# Minibinder substitutions against a Sphingomonas DUF3168 domain-containing protein

Target, the DUF3168 domain-containing protein from Sphingomonas: MSAGAVLYAATLAHLRRRTRVFAAPPLRAAMPRVTLDDPMLGAADASGVSGRVGTIAVTYTDVGEQPERLRALIVAVETAMETMPADLGAEGWRLAGLRLARSRLVRGKAEHWIGTSTFAVRMFRIN

Starting binder: NPEVEFLWKALRELRENKELTKEEKKKKATALVRRTIRGIDKVAEEPPSEETREIKKSLHELLNQLLALLEEIQQ

This is the structural model for those sequences.
Amino acid sequence: MSAGAVLYAATLAHLRRRTRVFAAPPLRAAMPRVTLDDPMLGAADASGVSGRVGTIAVTYTDVGEQPERLRALIVAVETAMETMPADLGAEGWRLAGLRLARSRLVRGKAEHWIGTSTFAVRMFRIN
Amino acid sequence: NPEVEFLWKALRELRENKELTKEEKKKKATALVRRTIRGIDKVAEEPPSEETREIKKSLHELLNQLLALLEEIQQ
Repeated sequence: MSAGAVLYAATLAHLRRRTRVFAAPPLRAAMPRVTLDDPMLGAADASGVSGRVGTIAVTYTDVGEQPERLRALIVAVETAMETMPADLGAEGWRLAGLRLARSRLVRGKAEHWIGTSTFAVRMFRIN
Repeated sequence: NPEVEFLWKALRELRENKELTKEEKKKKATALVRRTIRGIDKVAEEPPSEETREIKKSLHELLNQLLALLEEIQQ
């Protein structure tokens, strides 16, 4: 498994214990919808250590005049991420850091609301 | 927390010791990474509290500084 796949699987499992999260948007899902996006990782190796740095993001979508349901989901997800386990559960990968880098909520067309929580991540594995 | 204090002291001493070879420094830094990991795992077994949150935060900061040292050695 790639480092990104390990991070994705661990994050998905962690979030699903707390809220409904989709791995990919379903074609006909009810709103509101929470989707975990694929990580974007680059190499950050060190002596005797494999490393990756980058981001993992959660996307939220809802419809309505006001995004109250979406604001609640954003808080729930961002709070759940604070307790992400450091041991990612596969192939020796661990989190060295995870922090909220950006939280954004915008109104799209036709009363759609789109939110994004972007988390900066550093992960490593001792070789 | 005595383990946290020990680990920070050990990192400081490792950085200040100019007599160590790259290989010796790598070996010592890697051992501290493993010990820091054990500390993080031990704290994760405890009930959440403000104290455990602060200890975990300090251990992750220490871990990141150890990883930065290992990056410097690779250079």

Every structure and effect described here comes from computing and comparing predicted complexes, and none is measured.

## The target's A96 strand and R94

Should H60Y and L63I be made in the starting binder, recognition of the target is predicted to improve. Both lie on binder helix 3. H60 hydrogen-bonds to the backbone of target A96, whereas Y60 only grazes target A86, L95 and A96. I63 keeps leucine's nonpolar contacts with target A96 and F124. These contacts do not explain the gain, and neither substitution can be credited alone. This mutant becomes the parent sequence, on which further substitutions are made.

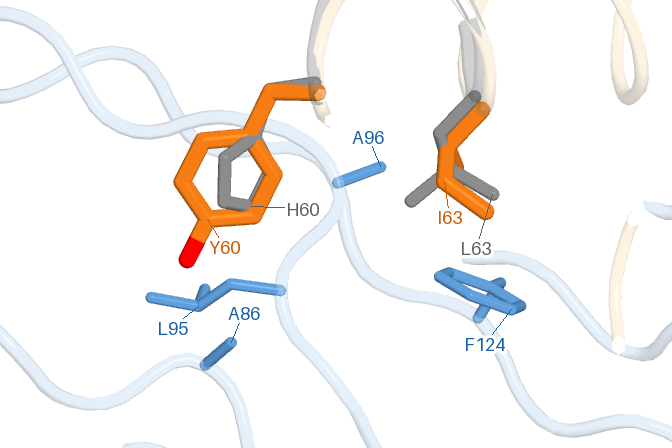
H60Y and L63I beside target A86, L95, A96 and F124, with old side chains in gray, new ones in orange and target residues in blue. Dashes in these pictures mark polar contacts in a single prediction; only those that persist from model to model count as bonds in the text.

D41Y and Q74L, applied to the parent sequence, yield a far looser predicted binder, which the model cannot place reliably. Binder D41, on helix 2, forms a salt bridge with target R94, and tyrosine has no charge to sustain it. Binder Q74, at the end of helix 3, rests against target A46 and S47 and hydrogen-bonds to the S47 backbone, which a leucine side chain cannot do. Either loss could matter, and the pair is dropped.

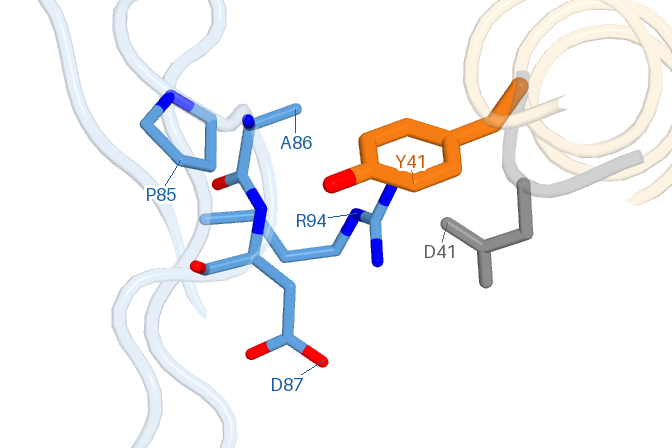
D41Y, overlaid on the parent pose, near target P85, A86, D87 and R94.

## Binder helix 3 along the target's S47 loop and nearby strands

By the model's reckoning, the L70I and E71I mutant is a much weaker binder than the parent sequence, and its position on the target is uncertain. Binder L70 makes a backbone-to-backbone hydrogen bond with target S47, while E71 touches target A46 and forms a salt bridge with target R122. Isoleucine offers R122 no polar partner, and adjacent β-branched residues may strain the helix. Neither is kept.

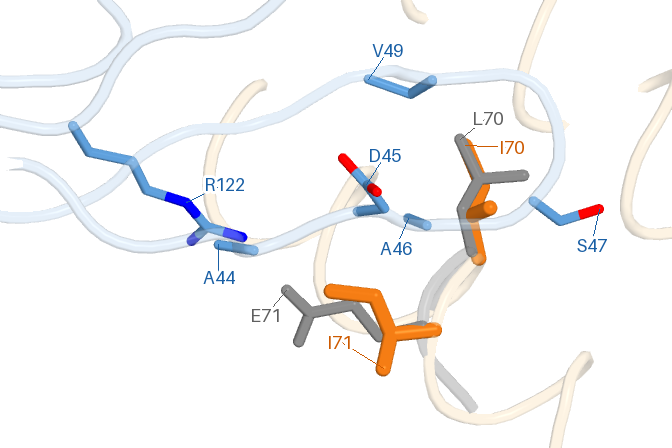
L70I and E71I, overlaid on the parent pose, with target A44 to S47, V49 and R122.

For R34E with I63F, the prediction in a word is worse, and by a wide margin. No dependable pose emerges. Binder R34, on helix 2, lies against target I126, and glutamate both shortens that side chain and reverses its charge. Phenylalanine may be too bulky for the space binder I63 fills against target A96 and F124. The two effects cannot be separated, and the parent stands.

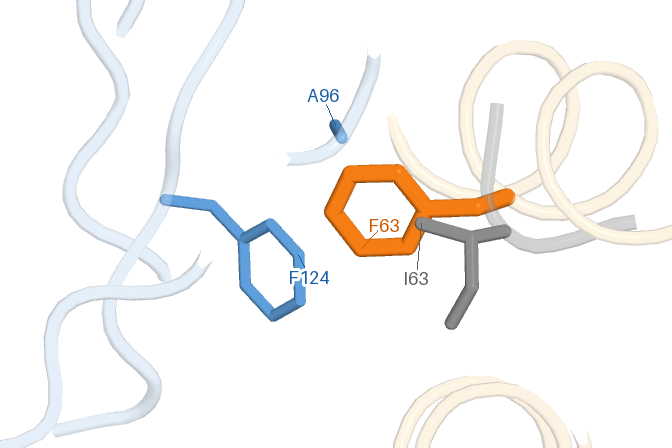
I63F beside target A96 and F124.

According to the prediction, the L70P and Q74H mutant binds far worse than the parent sequence, with no settled placement. Proline tends to break helices and could displace the backbone through which binder residue 70 bonds to target S47. Histidine may also be unable to reproduce the hydrogen bond from binder Q74 to the same loop. Both are discarded.

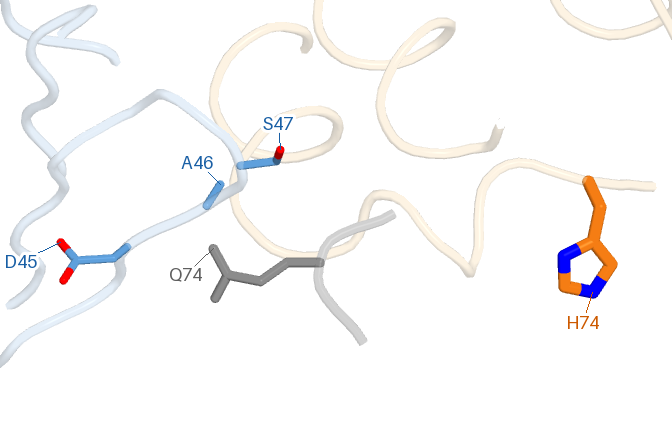
Q74H, overlaid on the parent pose, near target D45, A46 and S47.

Should E71Q be made, recognition of the target is expected to improve. Binder residue 71 keeps its contact with target A46 but gives up the salt bridge to target R122, so that charge pair is evidently dispensable. A neutral amide may sit more comfortably near the loop's acidic target D45, although the contacts alone do not show why it helps. Q71 joins the parent sequence.

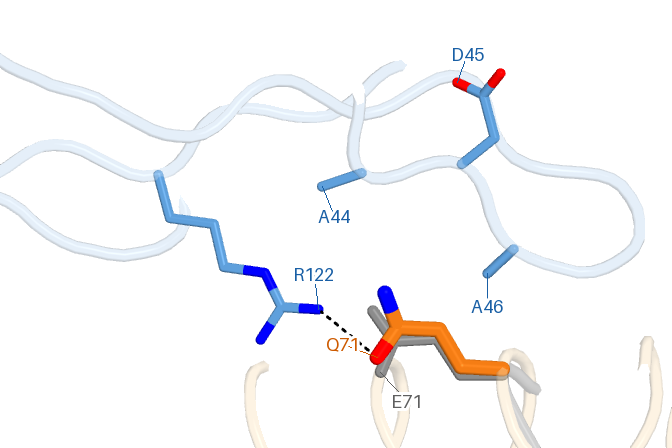
E71Q among target A44, D45, A46 and R122.

## The target's I126, A96 and loop contacts

R34G, applied to the parent sequence, yields a much looser binder in the model and is not kept. Binder R34 lies against target I126, whereas glycine makes no lasting contact with the target. Loss of that packing, together with glycine's poor helix propensity, plausibly accounts for the drop.

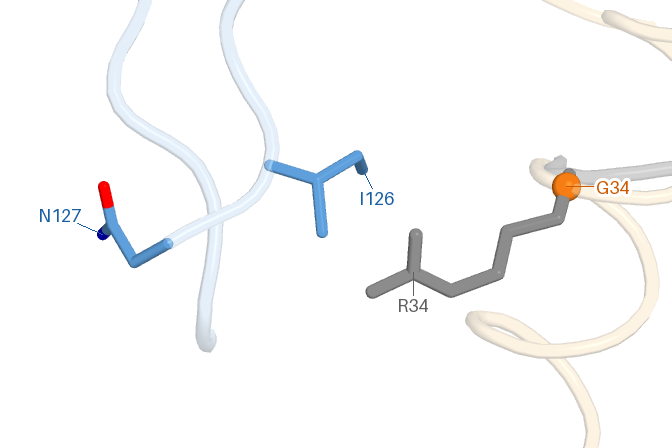
R34G near target I126 and N127.

By the model's reckoning, the Y60M and L70N mutant is a far weaker binder and cannot be docked with any certainty. In the current parent, binder Y60 sits against target A96, and methionine replaces its flat ring with a flexible chain. Asparagine at binder position 70 is a poorer helix former than leucine and may unsettle the backbone bond to target S47. The share of each is unknown, and the parent is unchanged.

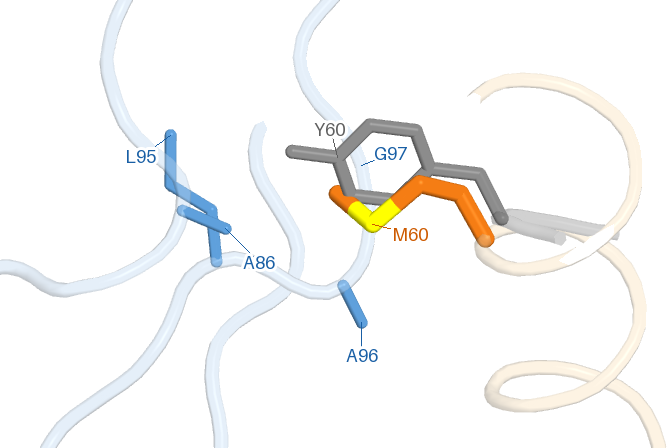
Y60M beside target A86, L95, A96 and G97.

The predicted effect of T30V with R34Y is, in short, much worse. On binder helix 2, V30 only brushes target I126, as threonine does, and Y34 leans on I126, as arginine does. The contacts therefore do not explain the decline, though they suggest that touching I126 from position 34 is not enough. Neither substitution is retained.

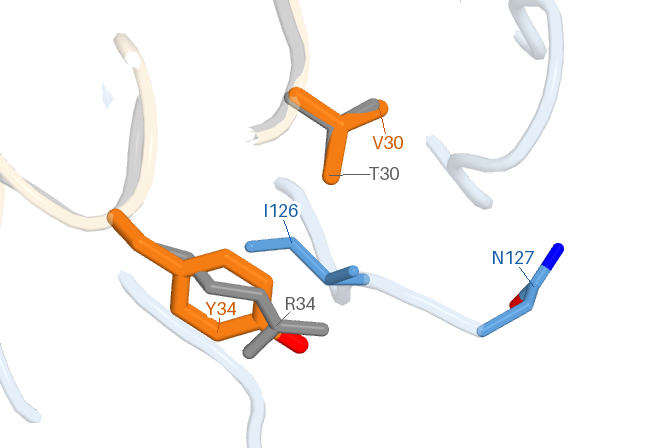
T30V and R34Y near target I126 and N127.

According to the prediction, the K26S and L70S mutant binds far worse than the parent sequence. Binder K26, on helix 2, reaches target S47, but the short serine hardly does. S70 loses the backbone bond to S47 and just skims target A46.

The rest of the interface shifts too. Binder V33 leaves target F124 and I126, and binder I37 moves from target R94 to I126. New hydrogen bonds, from binder T30 to the target S47 backbone and from binder Y60 to target R94, apparently do not compensate. The mutant is set aside.

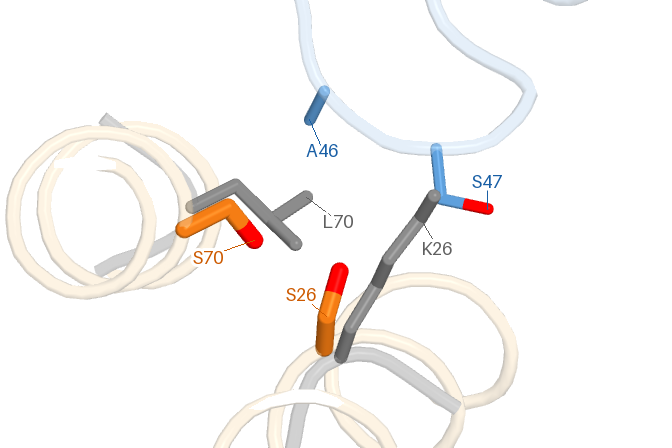
K26S and L70S near target A46 and S47, with the parent binder overlaid on the mutant's pose.

Should T30I and I63L be made, recognition of the target is predicted to improve. Binder T30 makes only glancing contact with target I126, while the larger, nonpolar I30 settles against target G48, where the absence of a side chain leaves room. L63 restores the starting residue and still meets target A96 and F124. Binder L70 also gains packing against target S47, and binder Q74 gains a hydrogen bond to the target A46 backbone. A snugger fit around the loop may explain the gain, though neither substitution is tested alone. Both enter the parent sequence.

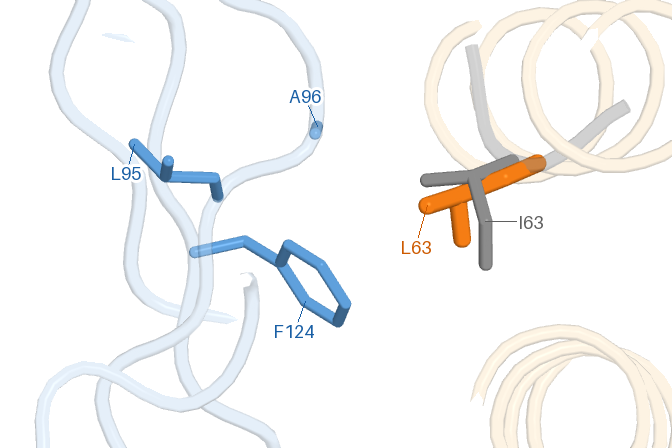
I63L beside target L95, A96 and F124.

## The target's strand face and its edges

D41W, applied to the parent sequence, yields a far looser predicted binder with no trustworthy pose. This single substitution removes the salt bridge from binder D41 to target R94 and puts a large ring in its place. With the earlier D41Y mutant, it suggests that the site needs the negative charge, has little room for an aromatic, or both. D41 stays.

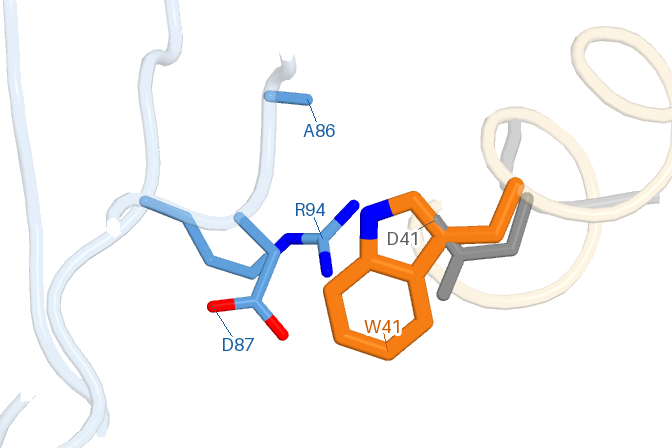
D41W, overlaid on the parent pose, near target A86, D87 and R94.

By the model's reckoning, the R34I and L70I mutant is much weaker than the parent sequence, and its binding mode is unresolved. Isoleucine lacks the reach and charge of binder R34 at target I126. At binder position 70, branching close to the backbone may disturb both the packing and the hydrogen bond with target S47. Either could be responsible, and neither is carried forward.

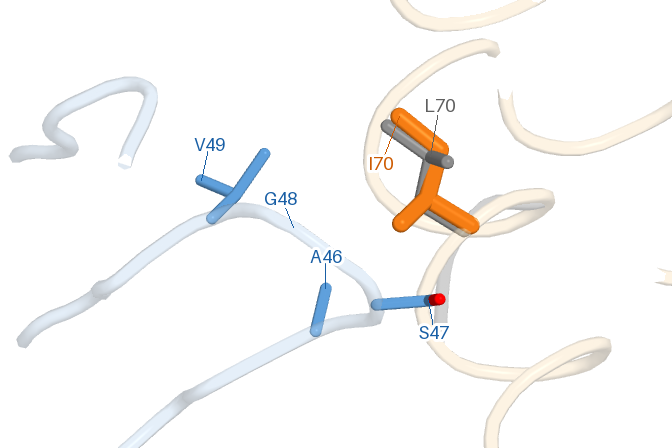
L70I, overlaid on the parent pose, along target A46, S47, G48 and V49.

In brief, R34F with L63Y is predicted to be far worse, and the model finds no convincing complex. Phenylalanine replaces the flexible, charged binder R34 beside target I126, while tyrosine may crowd the spot where binder L63 meets target A96 and F124. Both aromatic substitutions at 63 come with a change at 34, so that crowding remains an inference. The parent is retained.

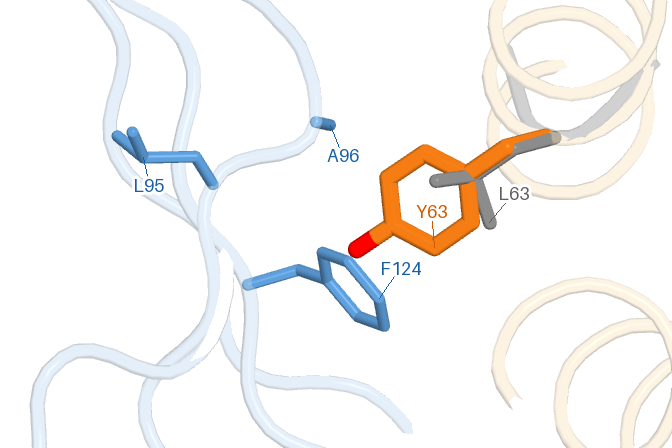
L63Y, overlaid on the parent pose, beside target L95, A96 and F124.

According to the prediction, the R34E and N64G mutant binds much worse and has no well-defined pose. Binder N64, on helix 3, hydrogen-bonds to both the target A96 backbone and target R122. Glycine can make neither side-chain bond and may loosen the helix. Because R34E also alters the binder's contact with target I126, the loss cannot be assigned to N64G alone. Both are dropped.

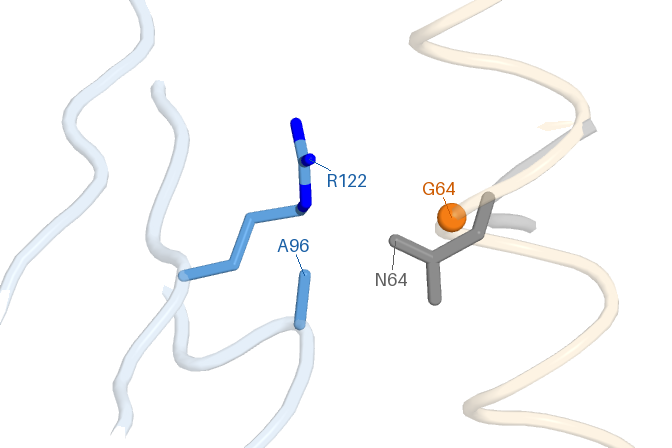
N64G near target A96 and R122.

Should N64W be made, recognition of the target is expected to deteriorate sharply. Tryptophan lies against target R122 but loses both of asparagine's hydrogen bonds. Other packing disappears as well: binder I30 with target G48, binder L67 with target R122, and binder L70 with target S47. The site appears to need a compact polar side chain, and the ring may push neighboring contacts apart. N64 stays.

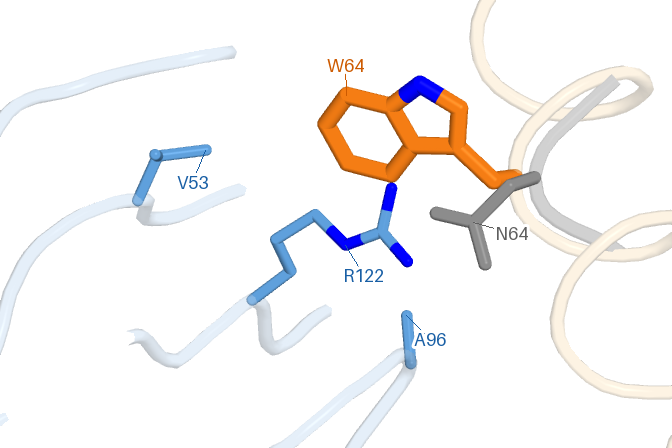
N64W among target V53, A96 and R122.

L67K and I73R, applied to the parent sequence, yield a far looser binder in the prediction, one that cannot be positioned reliably. Binder L67 nestles among target V49, R122 and F124, so lysine would bring a positive charge into a largely nonpolar patch beside an arginine. Binder I73 touches target S47, and arginine makes that contact site long and charged. L67K seems the likelier cause but is not isolated. Neither is kept.

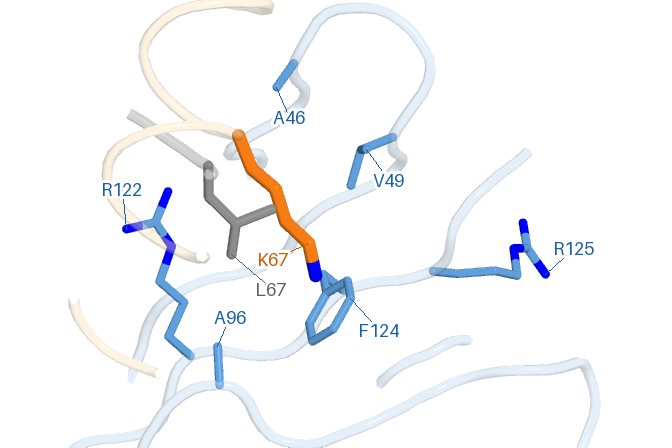
L67K, overlaid on the parent pose, with target A46, V49, A96, R122, F124 and R125.

By the model's reckoning, the I40V mutant is about as good a binder as the parent sequence. Binder I40, on helix 2, only just reaches target R94, and valine lightly touches R94 and target A86. Binder Y60 also gains contact with A86. A peripheral position plausibly tolerates the loss of a methylene group, and with no clear gain the parent keeps I40.

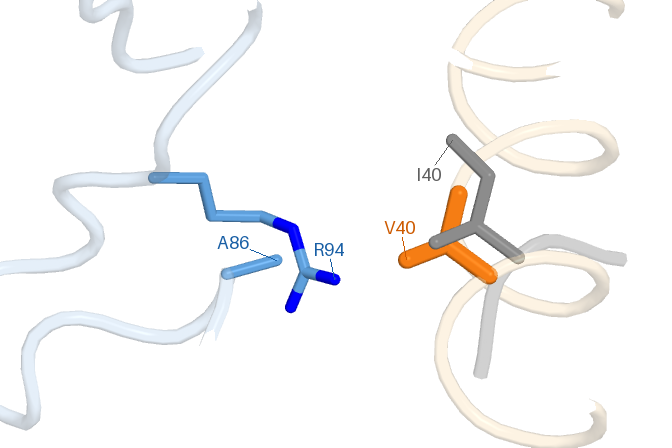
I40V near target A86 and R94.

## What the target favors

The best design carries T30I, H60Y and E71Q. It is predicted to bind far better than the starting binder, with a confidently modelled interface.

Best design: NPEVEFLWKALRELRENKELTKEEKKKKAIALVRRTIRGIDKVAEEPPSEETREIKKSLYELLNQLLALLQEIQQ

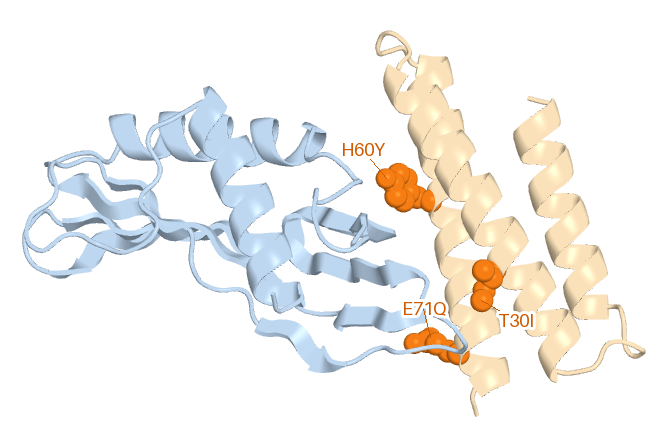
The whole complex, with the target in pale blue, the binder in pale orange and side chains that differ from the start as orange spheres.

On the target's strands, the predictions favor aliphatic packing. Binder L63 and L67 cover target A96, V49, R122 and F124, while binder V33 and I37 meet target F124, I126 and R94. Binder Y60 adds a ring against target A96. Leucine and isoleucine both appear in improved mutants at 63, whereas aromatics there and lysine at 67 appear only in much poorer double mutants.

Around this patch, the predictions favor keeping binder D41 for its salt bridge to target R94, and binder N64 for its hydrogen bonds to target A96 and R122. Tryptophan at either position is enough to weaken predicted binding greatly. Binder R34 is best left against target I126, since every mutant that replaces it fares far worse, although only glycine is tested alone. At binder position 71, neutral glutamine is preferred to glutamate, and in the best design it hydrogen-bonds to target R122.

At the target's A46 to G48 loop, the predictions favor close packing from binder K26, I30, L70 and I73, with hydrogen bonds to the loop backbone from binder L70 and Q74. Proline, isoleucine and small polar residues at 70 all accompany large predicted losses, always alongside a second substitution, so leucine is the safer choice.